# Reading a nanobody interface with a bacterial thioesterase

The target is a thioesterase from Hyphomicrobiales bacteria, possibly a single domain of the full protein. The site of interest combines a helical face, an adjoining loop and nearby strands, with both charged and hydrophobic side chains.

Target sequence: MDATRKFATMVTDDLIDGYGHMNMVHYLAAFSKAADLRLDASIRLSPDGSMTSGLVTAEARVAYKKEAMRGDNLLLTTWIADLDEKRVHVAQTMVRGDGTLLSTAEQLFLNFNLLSRRVEPFLPDVLAELGRGVEADSGKFDPGIVSRRMGISRIV

The binder is a 122-residue nanobody, whose framework supports the loops CDR1, CDR2 and CDR3.

Starting binder sequence: EVQLLESGGGEVQPGGSLRLSCAASGSSISSYYMSWYRQAPGKQREWVSTIFMSGRTKYAESVKGRFTISRDNAKNTLYLQMSSLRAEDTAVYYCARTDYSVGNPGSVKTYWGQGTLVTVKP

Here is the predicted structure of the unmutated complex.
Amino acid sequence: MDATRKFATMVTDDLIDGYGHMNMVHYLAAFSKAADLRLDASIRLSPDGSMTSGLVTAEARVAYKKEAMRGDNLLLTTWIADLDEKRVHVAQTMVRGDGTLLSTAEQLFLNFNLLSRRVEPFLPDVLAELGRGVEADSGKFDPGIVSRRMGISRIV
Amino acid sequence: EVQLLESGGGEVQPGGSLRLSCAASGSSISSYYMSWYRQAPGKQREWVSTIFMSGRTKYAESVKGRFTISRDNAKNTLYLQMSSLRAEDTAVYYCARTDYSVGNPGSVKTYWGQGTLVTVKP
């Protein structure tokens, strides 16, 4: 059961700008929390309980389609789009409770050793787990989320 | 502001059980990695258990099979169910919230409760 794909939250007052809608930076914060949930199997603890690994962002892209308003219930979905020995790529959507698509995102993360402060490969069991996630998520998301490039298209 | 308030400590006989609670204020604990730690007199603080955002759990070897970490997201409360208690379990037990965000692992920060005393009598 892949219950980690979905992350529910709400737009609270502390996320709101002066016009009653969620500020753009908080969209990325919400996407990052959703990614934390989807990818928390990558987190390693030492015997003393401290985290020894985490993920650093190499790239993120957020497309803002509609405003999230105070009191909106948000459902974020995170799919694992691709994976290699040290990197994981996610595709994400943010939907309001009425079904409206508010935003999409993609994020590329690197596996990071918190003690050595270096990027390093995922442990084999973590890589296998994330790989099963790639297979489970294959065909489940709009590939346009991760194929778009930022730019101004000028075709004469 | 983050506040973590432990309760449920007390005296118990060997083999007994206790349930510790940690009431959290502020943001939902389901969005963080929540842990229990303990510190016996004259000893270093020792990790006991962690529950991750996914609900996945991990335990120190010394408590596996005897302790169960859980949470109630509606009450914003973390629990530690302790059973088959032994004298070496005597300690002050601390609730901890670890803030971690993908993309900024250098800002990992831990918030601590004040602790609750568990005494296992001889």

All structures and changes in binding described here are a computational model's predictions, not experimental observations. Residues are numbered sequentially along each chain, not by an antibody scheme. Each variant is made from the best design so far, the incumbent, and compared with it. Swaps are always in the binder.

## The binder's loops and the target's helical face

S31L replaces a CDR1 serine whose backbone hydrogen-bonds to target K33. Predicted binding is stronger, and the variant becomes the incumbent. Leucine keeps the backbone bond and also rests against target F7 and K33. The likely benefit is extra nonpolar contact, since both a phenyl ring and the hydrocarbon stem of a lysine suit a leucine.

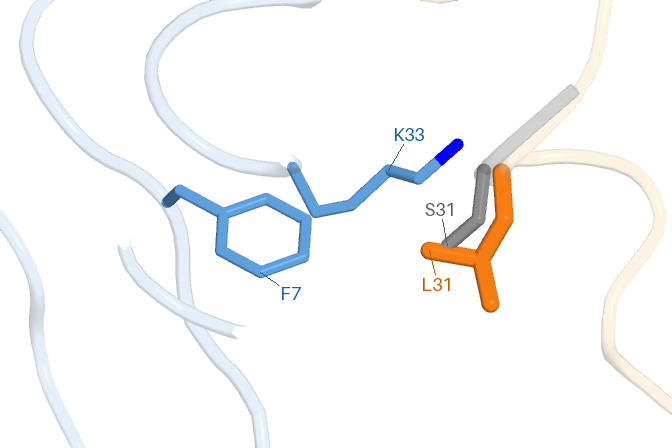
S31L beside target F7 and K33, with the old side chain in gray, the new one in orange and target residues in blue. These views use one predicted model apiece and draw its polar contacts as dashes; the text goes by what most predictions agree on, which may be fewer bonds.

In CDR2, F52S changes a phenylalanine that lies against target I43 and L45. This variant underperforms in silico, so F52 stays. Serine hydrogen-bonds to target D40 but leaves the hydrophobic pair, and binder W47 also loses touch with target L45. New polar contacts apparently do not repay the loss of a ring covering this greasy patch.

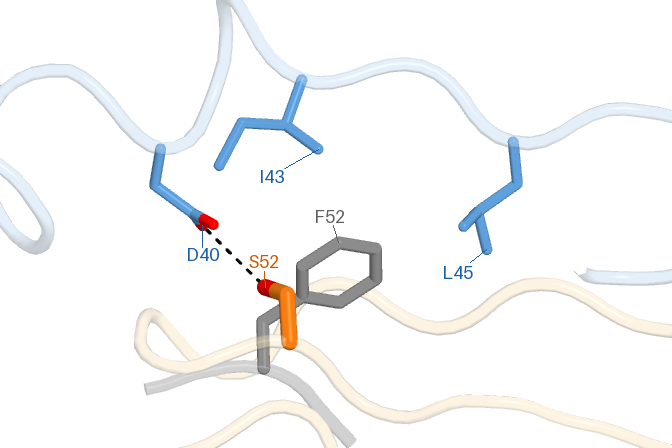
F52S with target D40, I43 and L45.

S107N alters a CDR3 serine that has no lasting contact with the target. Predicted affinity is essentially unchanged, and the swap is not kept. Asparagine finds no stable partner either, which probably explains the indifference.

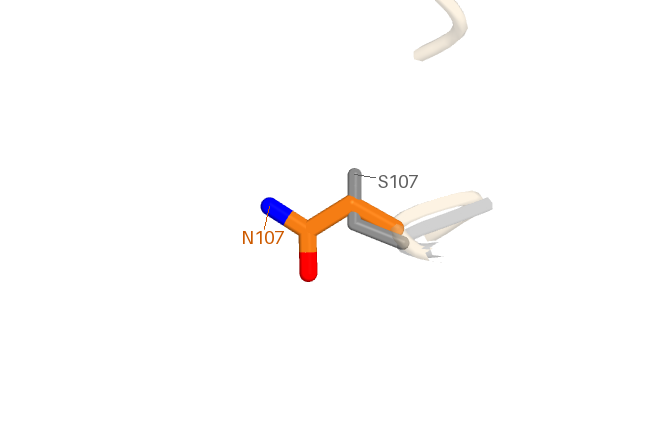
S107N, with no target residue near enough to be drawn.

## Around the target loop from I43 to M51

The next variant combines S54H and Y100N. Binder S54 hydrogen-bonds to target D40 through both backbone and side chain. Binder Y100, in CDR3, nestles among target I43, M51 and G54 and hydrogen-bonds to the backbone of target L55. Predicted binding is much weaker, and the incumbent stands. Histidine preserves the bonds to D40 and touches target A41, whereas asparagine reaches only M51. Losing the large ring at position 100 is a plausible cause, though the paired swaps cannot be separated.

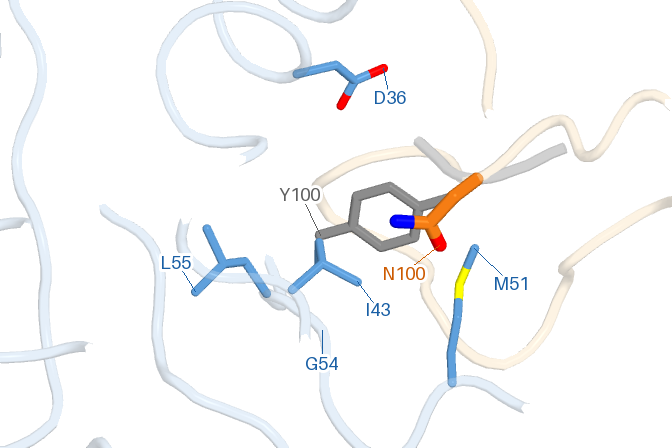
Y100N with target D36, I43, M51, G54 and L55.

K58L and G103S come together. Binder K58 only grazes target L45, while binder G103 forms a backbone-to-backbone hydrogen bond with target L55. The pair outperforms the incumbent in silico, and both swaps are carried forward. Leucine settles against L45. Serine gives up the bond to L55 and just brushes target S32 and T57, and CDR3 loses contact with target A35 and L114. A nonpolar partner for L45 may outweigh those losses, but neither swap is tested alone.

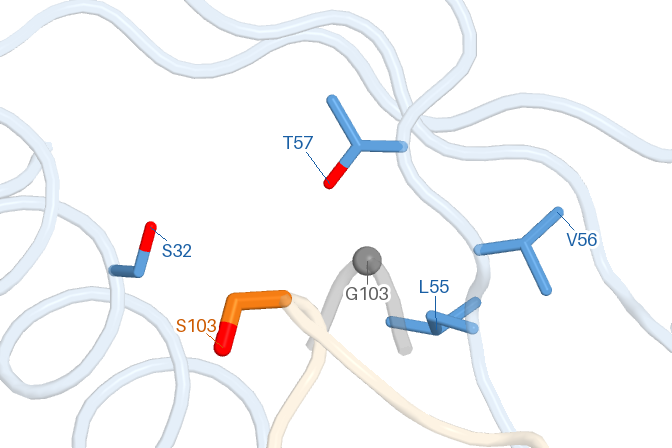
G103S with target S32, L55, V56 and T57.

Y100L changes only the tyrosine that meets target I43, M51, G54 and the L55 backbone. Predicted affinity decreases, so tyrosine remains. Leucine retains just the M51 contact, although CDR2 gains interactions with target D40, including a salt bridge from binder R56. Hydrophobicity alone seems insufficient here, perhaps because a branched side chain fits less well than a flat ring.

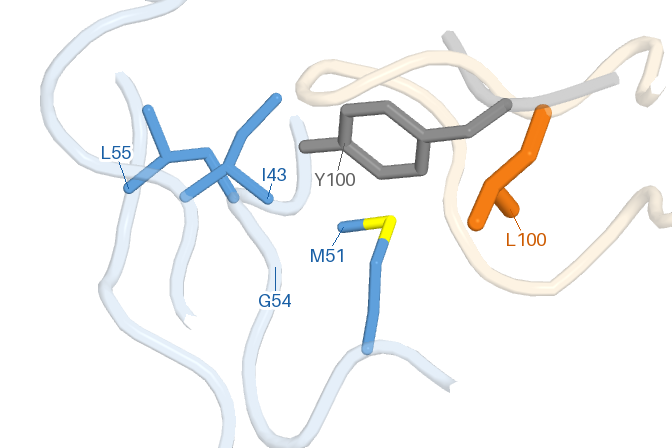
Y100L with target I43, M51, G54 and L55.

M53K is paired with L58W. Binder M53 lies along target K33, D36 and L37, with its backbone bonded to target D40, and binder L58 touches target L45. The variant underperforms by a wide margin in silico and is dropped. Lysine keeps the backbone bond and forms a salt bridge with D36, but loses methionine's packing. Tryptophan still meets L45, while binder T50 no longer does, and binder L31 loses its bond to K33. The cost could come from partly burying a charge, from crowding by tryptophan, or from both.

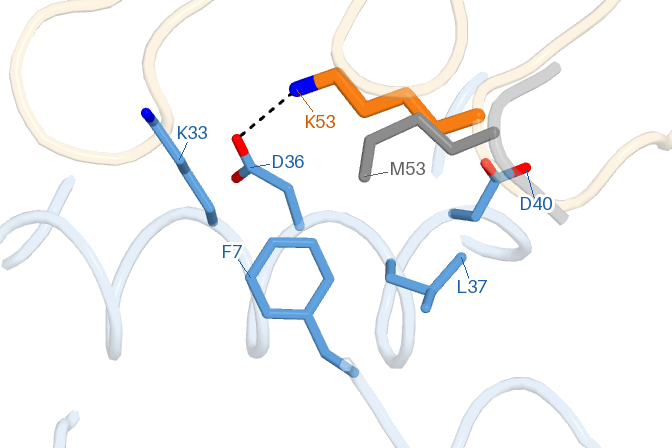
M53K with target F7, K33, D36, L37 and D40.

F52M and Y100I exchange aromatic rings for other hydrophobic side chains. Binder F52 covers target I43 and L45, and binder Y100 spans target I43, M51, G54 and the L55 backbone. Predicted affinity decreases sharply, and neither swap is kept. Methionine touches target D40 and I43 but not L45, which binder W47 also loses. Isoleucine holds only M51. The shares of blame are unknown, but the result agrees with the earlier single swaps in suggesting that rings suit these positions.

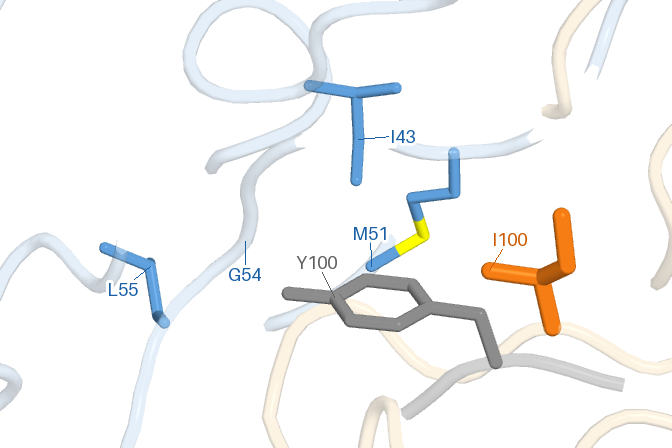
Y100I with target I43, M51, G54 and L55.

## The CDR3 and CDR1 contacts

P105N replaces a CDR3 proline that sits against target V56. Predicted affinity increases, making this the new incumbent. The asparagine's backbone hydrogen-bonds to target R117. Elsewhere, binder F52 and S54 come against target D40, and binder R56 forms a salt bridge with it. Because the bond to R117 uses the backbone, the gain may owe more to releasing proline's constraint on loop shape than to the amide side chain.

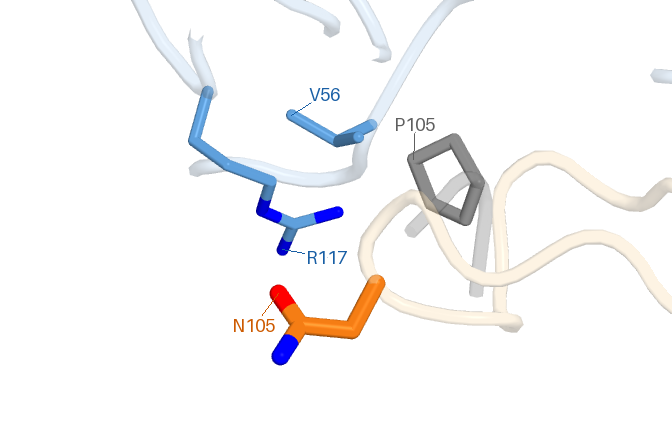
P105N with target V56 and R117, the old binder overlaid on the new pose.

Back in CDR1, L31Q changes the leucine that touches target F7 and K33 and bonds to K33 through its backbone. Predicted binding is weaker, and leucine is retained. Glutamine maintains the interactions with K33 but loses F7. Serine also lacks that contact, which supports the inference that a nonpolar partner for F7 is useful.

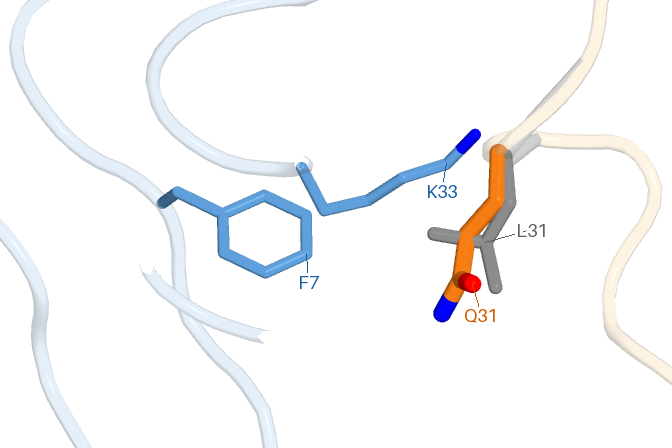
L31Q with target F7 and K33.

V102Y and G106E both fall in CDR3. Binder V102 fits against target S32 and F109 while its backbone bonds to target D36 and T57. The backbone of binder G106 bonds to target R117. In silico, the pair underperforms and is set aside. Tyrosine touches target A35, D36, L55 and F109 but lacks valine's backbone bonds. Glutamate has no settled partner, and binder N105 also lets go of R117. Either larger side chain might be pushing the loop out of position.

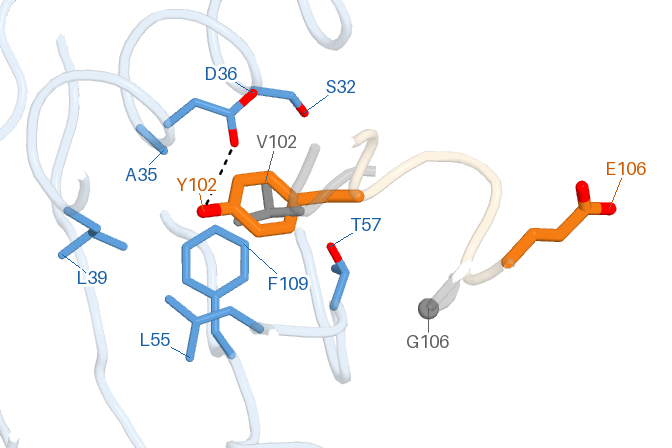
V102Y and G106E with target S32, A35, D36, L39, L55, T57 and F109.

V102T changes that same valine, alongside S103G, which restores glycine where serine skims target S32 and T57. Predicted binding is about the same, so the incumbent stays. Threonine preserves the backbone bonds and the contact with target F109, and adds hydrogen bonds to target D36 and the S32 backbone. Glycine makes the same faint contacts as serine. Threonine resembles valine in shape, so compact size may matter more than polarity here, although offsetting effects of the swaps remain possible.

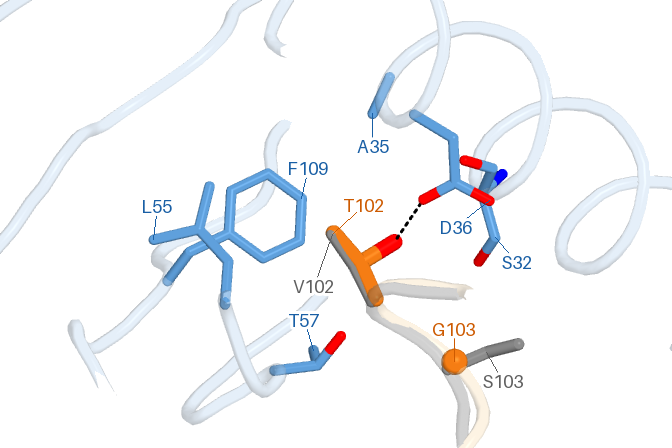
V102T and S103G with target S32, A35, D36, L55, T57 and F109.

Y33F and Y100H alter tyrosines that share partners. Both touch target I43 and M51, and binder Y100 also reaches target G54 and the L55 backbone. The variant performs on a par with the incumbent in silico and is not adopted. Phenylalanine and histidine each retain only M51. The contacts do not explain this result, since Y100L shows the same losses at position 100 and weakens predicted binding. Histidine's flat aromatic ring may preserve a fit that leucine, isoleucine and asparagine cannot.

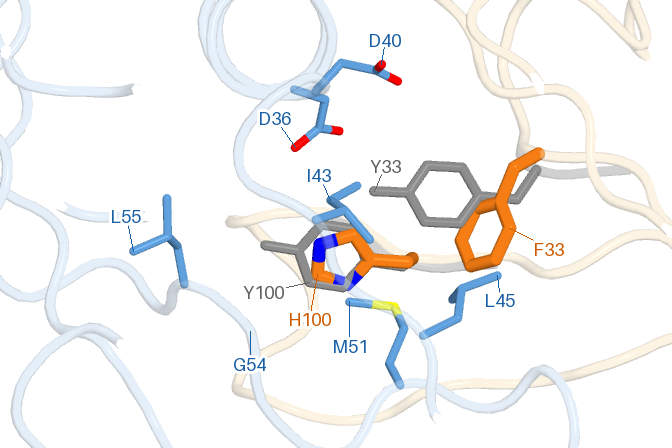
Y100H and Y33F with target D36, D40, I43, L45, M51, G54 and L55.

## CDR2 and CDR3 across the site

F52V arrives with S101A. Binder F52 now lies against target D40, I43 and L45, and binder S101 hydrogen-bonds to target D36. Predicted binding is far weaker, and both original residues stay. Valine reaches only D40, alanine has no persistent contact, and binder R56 loses its salt bridge to D40. Uncovering the hydrophobic patch would fit the other swaps at position 52, but removing the serine hydroxyl may also contribute.

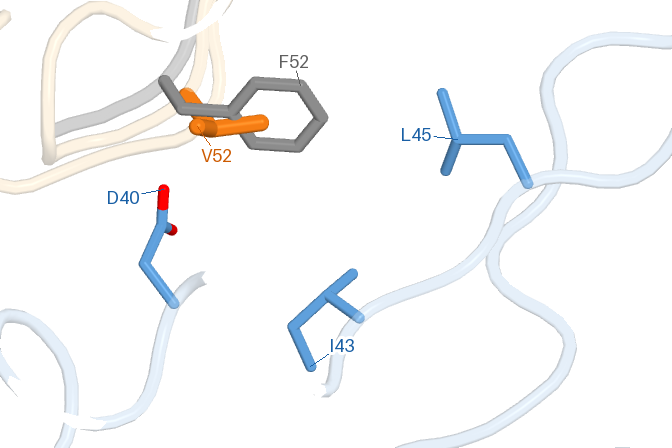
F52V with target D40, I43 and L45.

S54Y replaces the serine that sits against target D40 and bonds to it through backbone and hydroxyl. A large decrease in predicted affinity follows, leaving the incumbent in place. Tyrosine keeps the backbone bond and extends to target A3, T4 and L37. However, the side-chain bond to D40 disappears, as does the salt bridge from binder R56. The added surface seems a poor trade for the polar network around this aspartate.

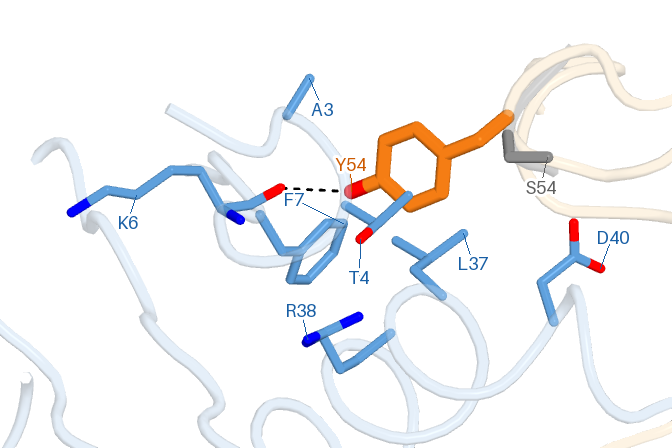
S54Y with target A3, T4, K6, F7, L37, R38 and D40.

L58N and N105P change the leucine resting on target L45 and the asparagine whose backbone bonds to target R117. The combination underperforms in silico and is not carried forward. The new asparagine still touches L45, and proline lies against target L55 and V56. The backbone bonds from binder positions 105 and 106 to R117 vanish, along with the backbone pairing of binder V102 with target T57. Proline probably constrains the loop again, though greater polarity at position 58 could add to the cost.

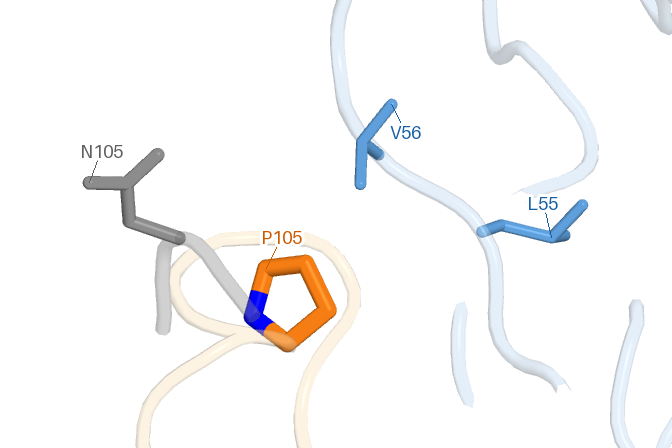
N105P with target L55 and V56, the old binder overlaid on the new pose.

## The interface as a whole

The best design of the series carries S31L, K58L, G103S and P105N. Its predicted binding is much stronger than that of the start, and its interface is modelled with confidence.

Final binder sequence: EVQLLESGGGEVQPGGSLRLSCAASGSSISLYYMSWYRQAPGKQREWVSTIFMSGRTLYAESVKGRFTISRDNAKNTLYLQMSSLRAEDTAVYYCARTDYSVSNNGSVKTYWGQGTLVTVKP

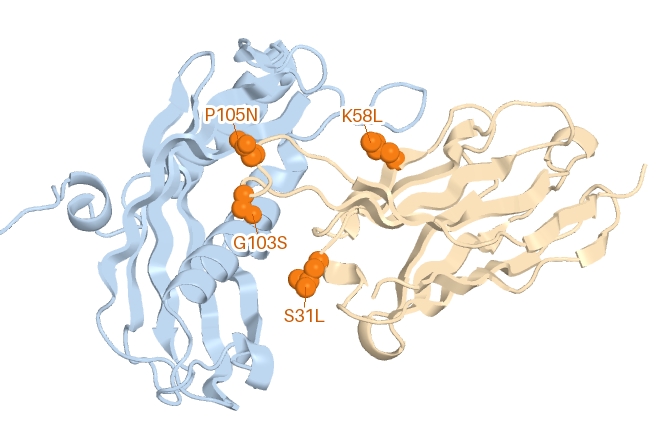
The final complex, with the target in pale blue, the binder in pale orange and side chains that differ from the start as orange spheres.

The predictions favor a binder that covers the target's hydrophobic patches. Leucine at binder position 31 suits target F7, methionine at 53 lies along the helix, and phenylalanine at 52 covers target I43 and L45, with binder W47, T50 and L58 also meeting L45. Binder position 100 appears to prefer an aromatic ring near target M51, with tyrosine retained and histidine tolerated alongside Y33F.

They also favor polar partners for the target's aspartates: binder S54 and R56 at D40, and binder S101 at D36. CDR3 fares best with a compact valine or threonine at 102, asparagine in place of proline at 105, and glycine at 106, an arrangement in which its backbone bonds to target T57 and R117.

Single swaps argue against serine or glutamine at binder position 31, serine at 52, tyrosine at 54, leucine at 100 and proline at 105. Paired swaps suggest, less firmly, avoiding charge at 53 or 106 and bulky rings at 58 or 102. Across the site, the predictions favor added contact when it leaves the existing hydrophobic cover and the main hydrogen-bond networks intact.